Engineer: The surface our nanobody is modelled to cover is a patch of strands and loops, with a little helix, on the translation elongation factor IF5A C-terminal domain-containing protein from Carya illinoinensis.

The target sequence is: MDQVPHVSRTGDQLIDISEDGFVSLLMDNGDTKDDLRLPTDDNLLGKIKDGFGEGKDLVLSVMSAMWEERICALKDIGPKN

The starting nanobody is: EVQLVESGGGLVQAGGSLRLFCAASGFISSSSYMSWLRQAPGKRREWVALISSRSRPYYADSVKDRFTISRDNAKNTVSLQMNSLKPEDTAIYFCARDGGPRGRAYIDNYDYWGQGTQVTVSS

Backbone model:
Amino acid sequence: MDQVPHVSRTGDQLIDISEDGFVSLLMDNGDTKDDLRLPTDDNLLGKIKDGFGEGKDLVLSVMSAMWEERICALKDIGPKN
Amino acid sequence: EVQLVESGGGLVQAGGSLRLFCAASGFISSSSYMSWLRQAPGKRREWVALISSRSRPYYADSVKDRFTISRDNAKNTVSLQMNSLKPEDTAIYFCARDGGPRGRAYIDNYDYWGQGTQVTVSS
Repeated sequence: MDQVPHVSRTGDQLIDISEDGFVSLLMDNGDTKDDLRLPTDDNLLGKIKDGFGEGKDLVLSVMSAMWEERICALKDIGPKN
Repeated sequence: EVQLVESGGGLVQAGGSLRLFCAASGFISSSSYMSWLRQAPGKRREWVALISSRSRPYYADSVKDRFTISRDNAKNTVSLQMNSLKPEDTAIYFCARDGGPRGRAYIDNYDYWGQGTQVTVSS
């Protein structure tokens, strides 16, 4: 059976936003991922910045294709820390 | 070069508490994420807690509400307060530093590790 390209989505916890517009994500196994930029969609960007600035626990949906990754959605907003 | 030294481990009865400390040599802490991990005999190392460069704490589900990670950047230390300890918390606990802002999800991000401190929880 030939391989079909996979698109996968993960929910990773937002732990930091850098001054140069990158995010740091925490995965369930404790690994961090900090090579993704904030999304360019104004509505999604605003929700992420506002929730993080208010101290809320944010889970972001990360879409992965074979060689590309990007933040595609805000999956969950937890209570304020 | 950074060295991390854990301390505070020991033997404690179930339900008890311990506080672990991680002391770092050199000035490393204000822009780094710091983690505690643990490894029980015969098991793979598992992540326990992380504290971000902004001092926001994050926890594995198995320790949430029982453990508290904190950092003191002036003293260059990270600590882990462990309450309501269970026998399954028995492990060697390691302090580790995340290597910086370029890791990928499945690449080991931790570039410095301590020697570990033993925590044993008896019933």

Analyst: Every structure and binding outcome we discuss comes from a predictive model, and none is measured. Numbering runs sequentially along each chain, without an antibody scheme. The starting design is the current lead, though the model cannot place it reliably on the target.

Engineer: What does Y58V do in CDR2?

Analyst: It is predicted to weaken binding. A short, branched side chain replaces the aromatic ring, but neither design settles into a dependable pose, so contacts cannot explain the drop.

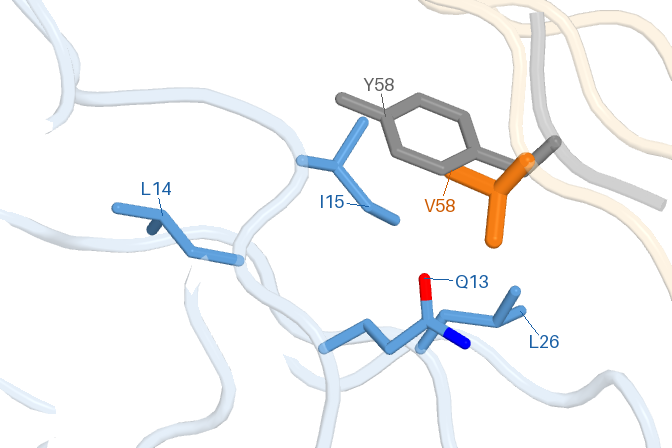
Y58V is shown with target Gln13, Leu14, Ile15 and Leu26, with the old side chain gray, the new one orange and target residues blue. The close-ups each come from a single predicted structure, whose polar contacts are dashed; the description keeps to bonds found in a majority of the models.

Engineer: And S32Y, in CDR1?

Analyst: Predicted binding is about the same. Despite its size, the new tyrosine finds no consistent partner on the target, and the current lead keeps Ser32.

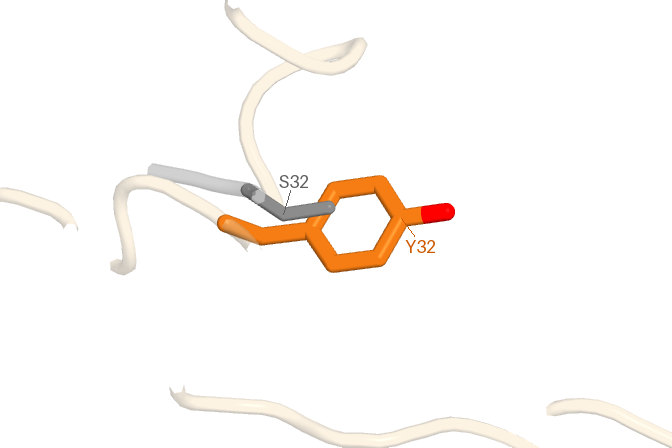
S32Y is shown with no target residue close enough to draw.

Engineer: How about P101H in CDR3?

Analyst: That variant is about as likely to bind, by the model. Histidine removes proline's backbone constraint, but the placement stays uncertain and the mutation is not kept.

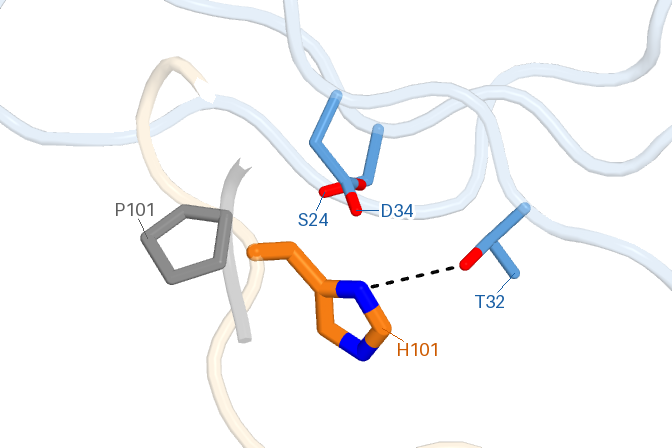
P101H is shown with target Ser24, Thr32 and Asp34.

Engineer: What if Y58T, D98Y and P101K come together?

Analyst: The result is a poorer predicted binder. CDR2 loses a ring, while CDR3 gains one and becomes more positive. Without a trustworthy pose, I cannot say which change matters. The starting design stays.

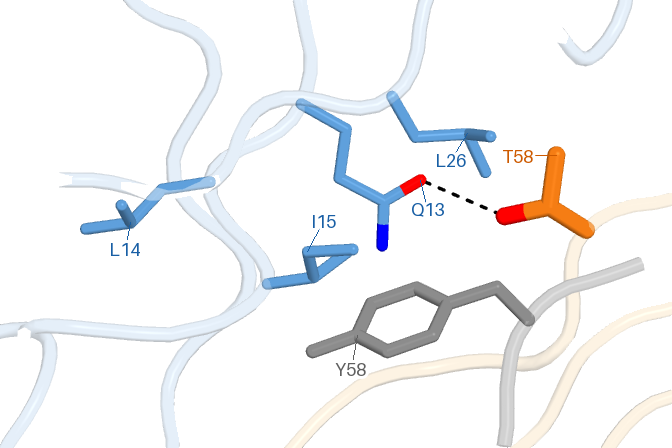
Y58T is shown with target Gln13, Leu14, Ile15 and Leu26.

Engineer: What does Y58F do?

Analyst: It is predicted to strengthen binding, and this variant becomes the current lead. The binder now takes a defined position, with its Phe58 against target Gln13, Leu14, Ile15 and Leu26. Only a hydroxyl is removed, which suggests that this largely nonpolar patch suits a ring without a polar tip. Valine is nonpolar too, but may be too small to cover it.

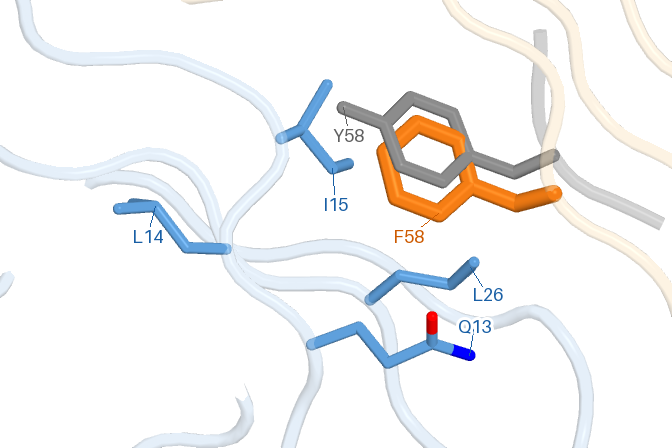
Y58F is shown with target Gln13, Leu14, Ile15 and Leu26.

Engineer: How does G103H fare in CDR3?

Analyst: Expected binding hardly changes. Binder Gly103 hydrogen-bonds through its backbone to target Asp34. Histidine bonds to the target's Asp20 and Asp34 backbone and rests against its Phe22, but binder Asp98 loses its packing with target Thr32. The gains and losses may cancel, and glycine stays.

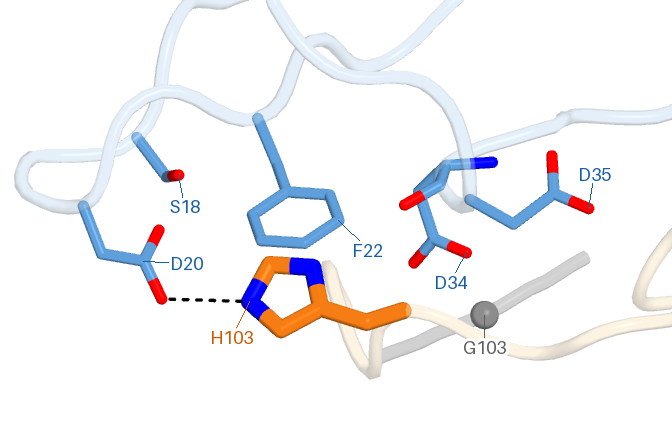
G103H is shown near target Asp20, Phe22 and Asp34, with the old binder laid onto the new pose.

Engineer: What about F58Y, R104P and Y106I together?

Analyst: This variant is far less likely to bind, by the model, and is set aside. It no longer has a reliable pose. Binder Arg104 and Tyr106 have no stable contacts in the current lead, so the hydroxyl returning to the nonpolar patch is a natural suspect, though proline could also distort CDR3.

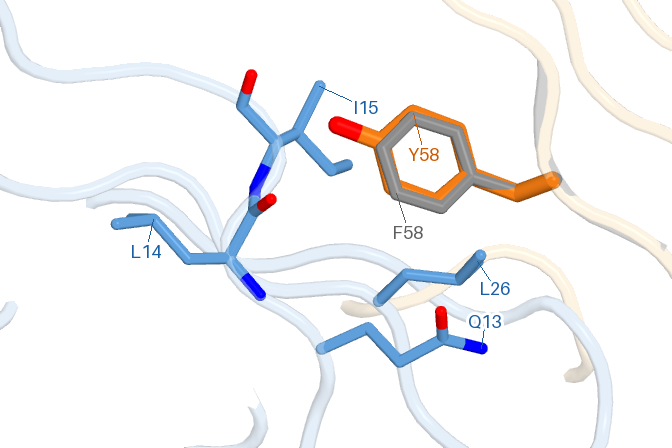
F58Y is shown near target Gln13, Leu14, Ile15 and Leu26, with the variant laid onto the earlier design's pose.

Engineer: And R54Y with G103H and I107Y?

Analyst: It is predicted to bind worse, so the current lead stands. In CDR2, Arg54 forms a salt bridge with target Asp16 and lies against target Phe52; tyrosine keeps only packing with Asp16. The pose shifts, binder His103 merely grazes target Ser18, Asp20 and Asp34, and binder position 107 has no lasting contact before or after. Losing the charge pair may contribute, but it is not isolated.

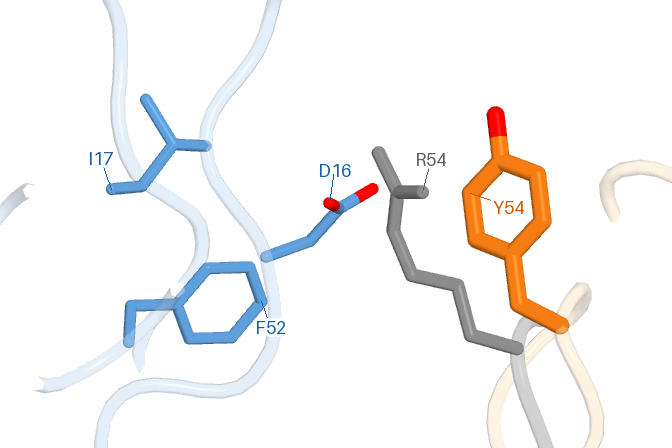
R54Y is shown with target Asp16, Ile17 and Phe52.

Engineer: What happens with A105T in CDR3?

Analyst: It gives a better predicted binder, which becomes the current lead. Where alanine has no regular partner, Thr105 makes a backbone-to-backbone hydrogen bond with target Thr32. Binder Gly103 pairs likewise with target Asp34, and binder Arg104 gains a salt bridge to target Glu69, though binder Arg54 leaves target Phe52. Threonine favors extended backbones, so it may help align the loop along the target's strand.

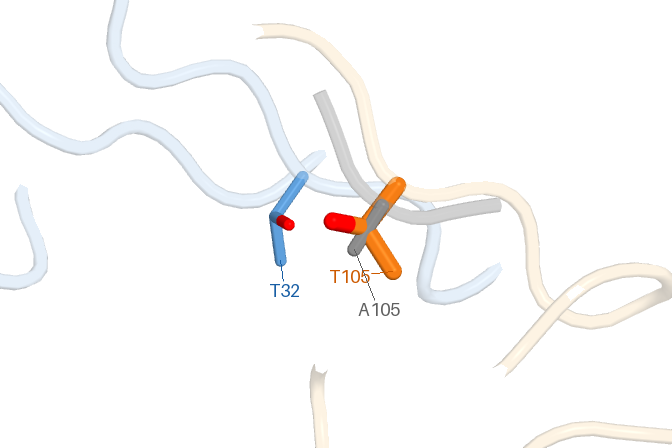
A105T is shown with target Thr32.

Engineer: How about Y33R in CDR1?

Analyst: That variant is expected to be a weaker binder and is not kept. Like tyrosine, arginine lies against target Ile15 and hydrogen-bonds to target Ser24, and it adds a hydrogen bond to the target's Thr32 and a salt bridge to its Asp34. However, binder Arg102 loses contacts with target Asp34 and Asp35. The arginines may compete for that acidic loop in this setting.

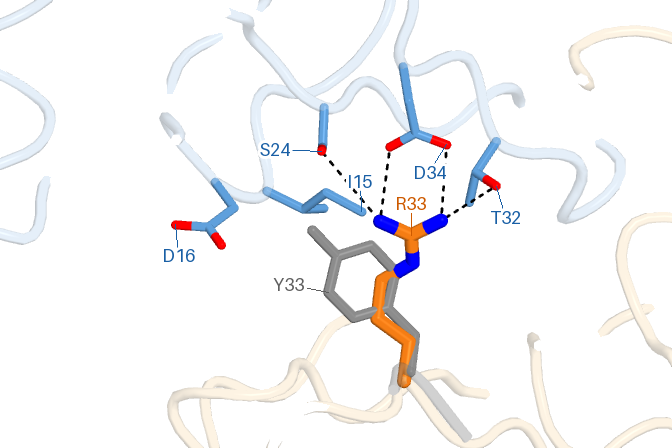
Y33R is shown with target Ile15, Ser24, Thr32 and Asp34.

Engineer: And Y33R with P101I and D111K?

Analyst: Together they are predicted to strengthen binding, and all three enter the current lead. Binder Arg33 makes the same contacts as it does alone. In CDR3, Ile101 only brushes target Asp34, as proline does, and neither Asp111 nor Lys111 holds a target contact. Elsewhere, binder Ser53 gains a hydrogen bond to target Asp16 and binder Arg54 regains target Phe52, although binder Asp98 now sits near the like-charged target Asp34.

Since Y33R alone fares worse, one or both companions must matter, perhaps through loop shape or added positive charge. Their own contacts do not explain it.

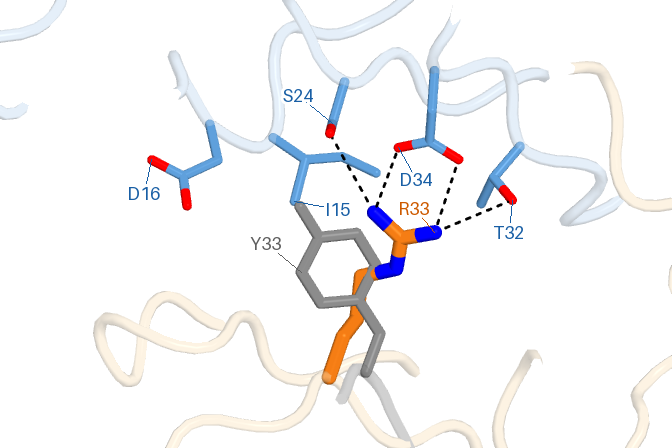
Y33R is shown with target Ile15, Ser24, Thr32 and Asp34.

Engineer: What do S52M, R56I and F58T do in CDR2?

Analyst: They are predicted to weaken binding greatly, and none is kept. In the current lead, Ser52 just reaches target Ile15, Phe58 covers the nonpolar patch, and Arg56 forms a salt bridge with target Asp57 and a hydrogen bond with the backbone of target Lys56. The variant cannot be placed with confidence, plausibly because ring and charge disappear together.

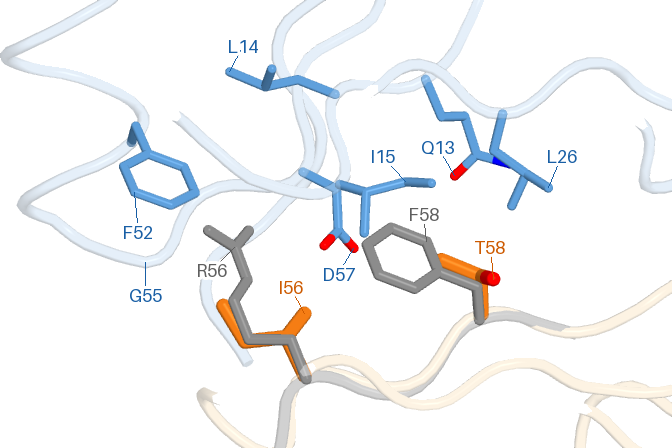
R56I and F58T are shown near target Ile15, Leu26, Phe52 and Asp57, with the variant laid onto the earlier design's pose.

Engineer: How does I107V fare in CDR3?

Analyst: It is predicted to bind about equally well. Both residues sit against target Gly30 and hydrogen-bond through their backbone to target Asp31, so the extra carbon seems to matter little. The current lead keeps Ile107.

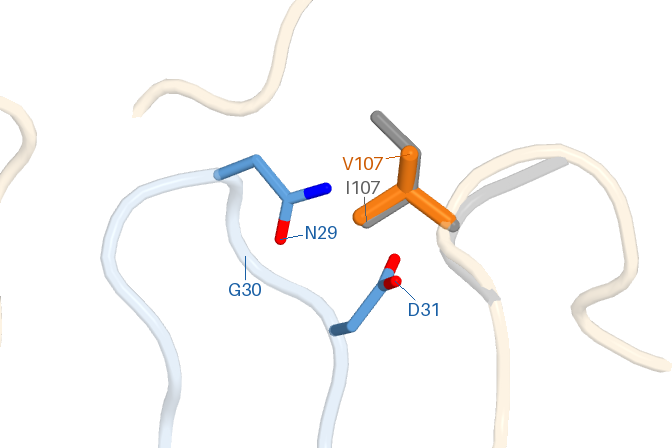
I107V is shown with target Asn29, Gly30 and Asp31.

Engineer: What about R54N, G103R and I107Q?

Analyst: That is a much poorer predicted binder, so the current lead stays. Binder Asn54 offers target Asp16 a hydrogen bond in place of a salt bridge, and loses target Ile17 and Phe52. Binder Arg103 trades backbone pairing with target Asp34 for a salt bridge to the target's Asp20 and contact with its Phe22 and Asp35. Binder Gln107 only skims target Asp31 and Thr32. The new contacts apparently fail to repay the losses, but no single mutation can be blamed.

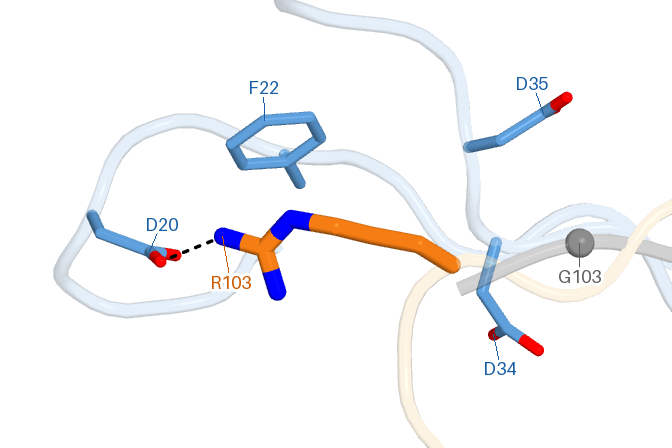
G103R is shown with target Asp20, Phe22, Asp34 and Asp35.

Engineer: And L50D, S53Q and F58L in CDR2?

Analyst: The variant is predicted to bind far worse and is dropped. No dependable pose remains. In the current lead, Leu50 and Phe58 both contact target Ile15, while Ser53 bonds to target Asp16. Aspartate would put a charge against a nonpolar surface, glutamine may be too long, and leucine lacks the ring's broad face. Any of these could contribute.

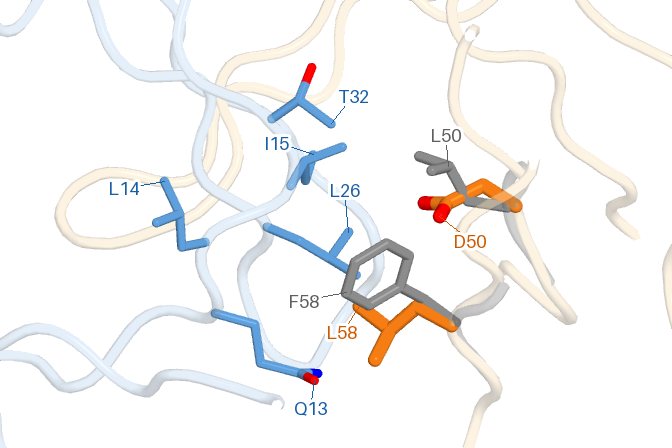
F58L and L50D are shown near target Ile15, Leu26 and Thr32, with the variant laid onto the earlier design's pose.

Engineer: What does G103D do?

Analyst: It makes the nanobody much less likely to bind, by the model, and is not kept. Glycine's backbone bond to target Asp34 goes, and aspartate finds no stable partner. The pose shifts: binder Arg104 moves to target Asp20, binder Arg33 loses its bond to target Ser24, and binder Leu50 leaves target Ile15. Since histidine is tolerated here in an earlier lead, repulsion from the target's aspartates seems likelier than size alone.

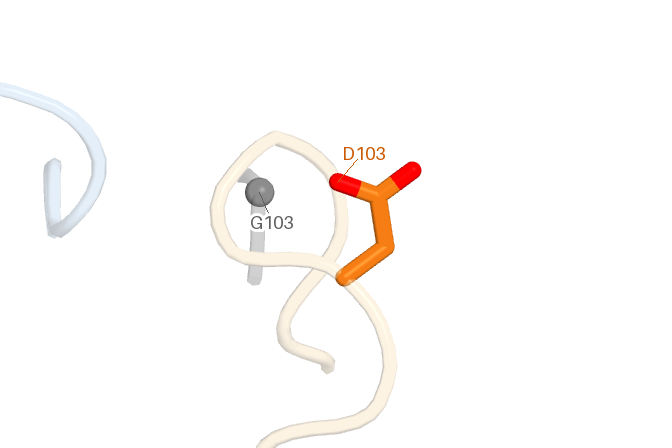
G103D is shown with the old binder laid onto the new pose and no target residue close enough to draw.

Engineer: Which design is best overall?

Analyst: The one carrying Y33R, Y58F, P101I, A105T and D111K. It is expected to be a far stronger binder than the start, though confidence in its interface is only moderate.

Its sequence is: EVQLVESGGGLVQAGGSLRLFCAASGFISSSSRMSWLRQAPGKRREWVALISSRSRPFYADSVKDRFTISRDNAKNTVSLQMNSLKPEDTAIYFCARDGGIRGRTYIDNYKYWGQGTQVTVSS

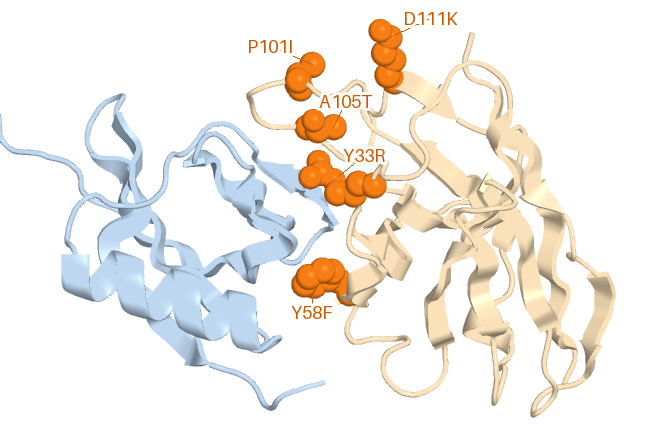
The final complex is shown with the target pale blue, the binder pale orange and side chains that differ from the start as orange spheres.

Engineer: So what does this target want from a binder?

Analyst: The predictions favor nonpolar cover for the patch around target Ile15 and Leu26. Phenylalanine at binder position 58 has the clearest support, flanked by Leu50 and framework Trp47.

They also favor a CDR3 that pairs its backbone with target Thr32 and Asp34, using binder Thr105 and Gly103, with isoleucine or valine at 107 beside target Gly30.

Around these, arginines meet the target's acids: binder Arg54, Arg56, Arg102 and Arg104 pair with target Asp16, Asp57, Asp20 and Asp31 respectively, though none is tested alone. Binder Arg33 reaches target Asp34, but is favored only in the variant that also carries P101I and D111K.

On the binder, the predictions argue against a hydroxyl or small side chain at 58 and an acid at 103. Less directly, they argue against a charge at 50 and against removing the CDR2 arginines.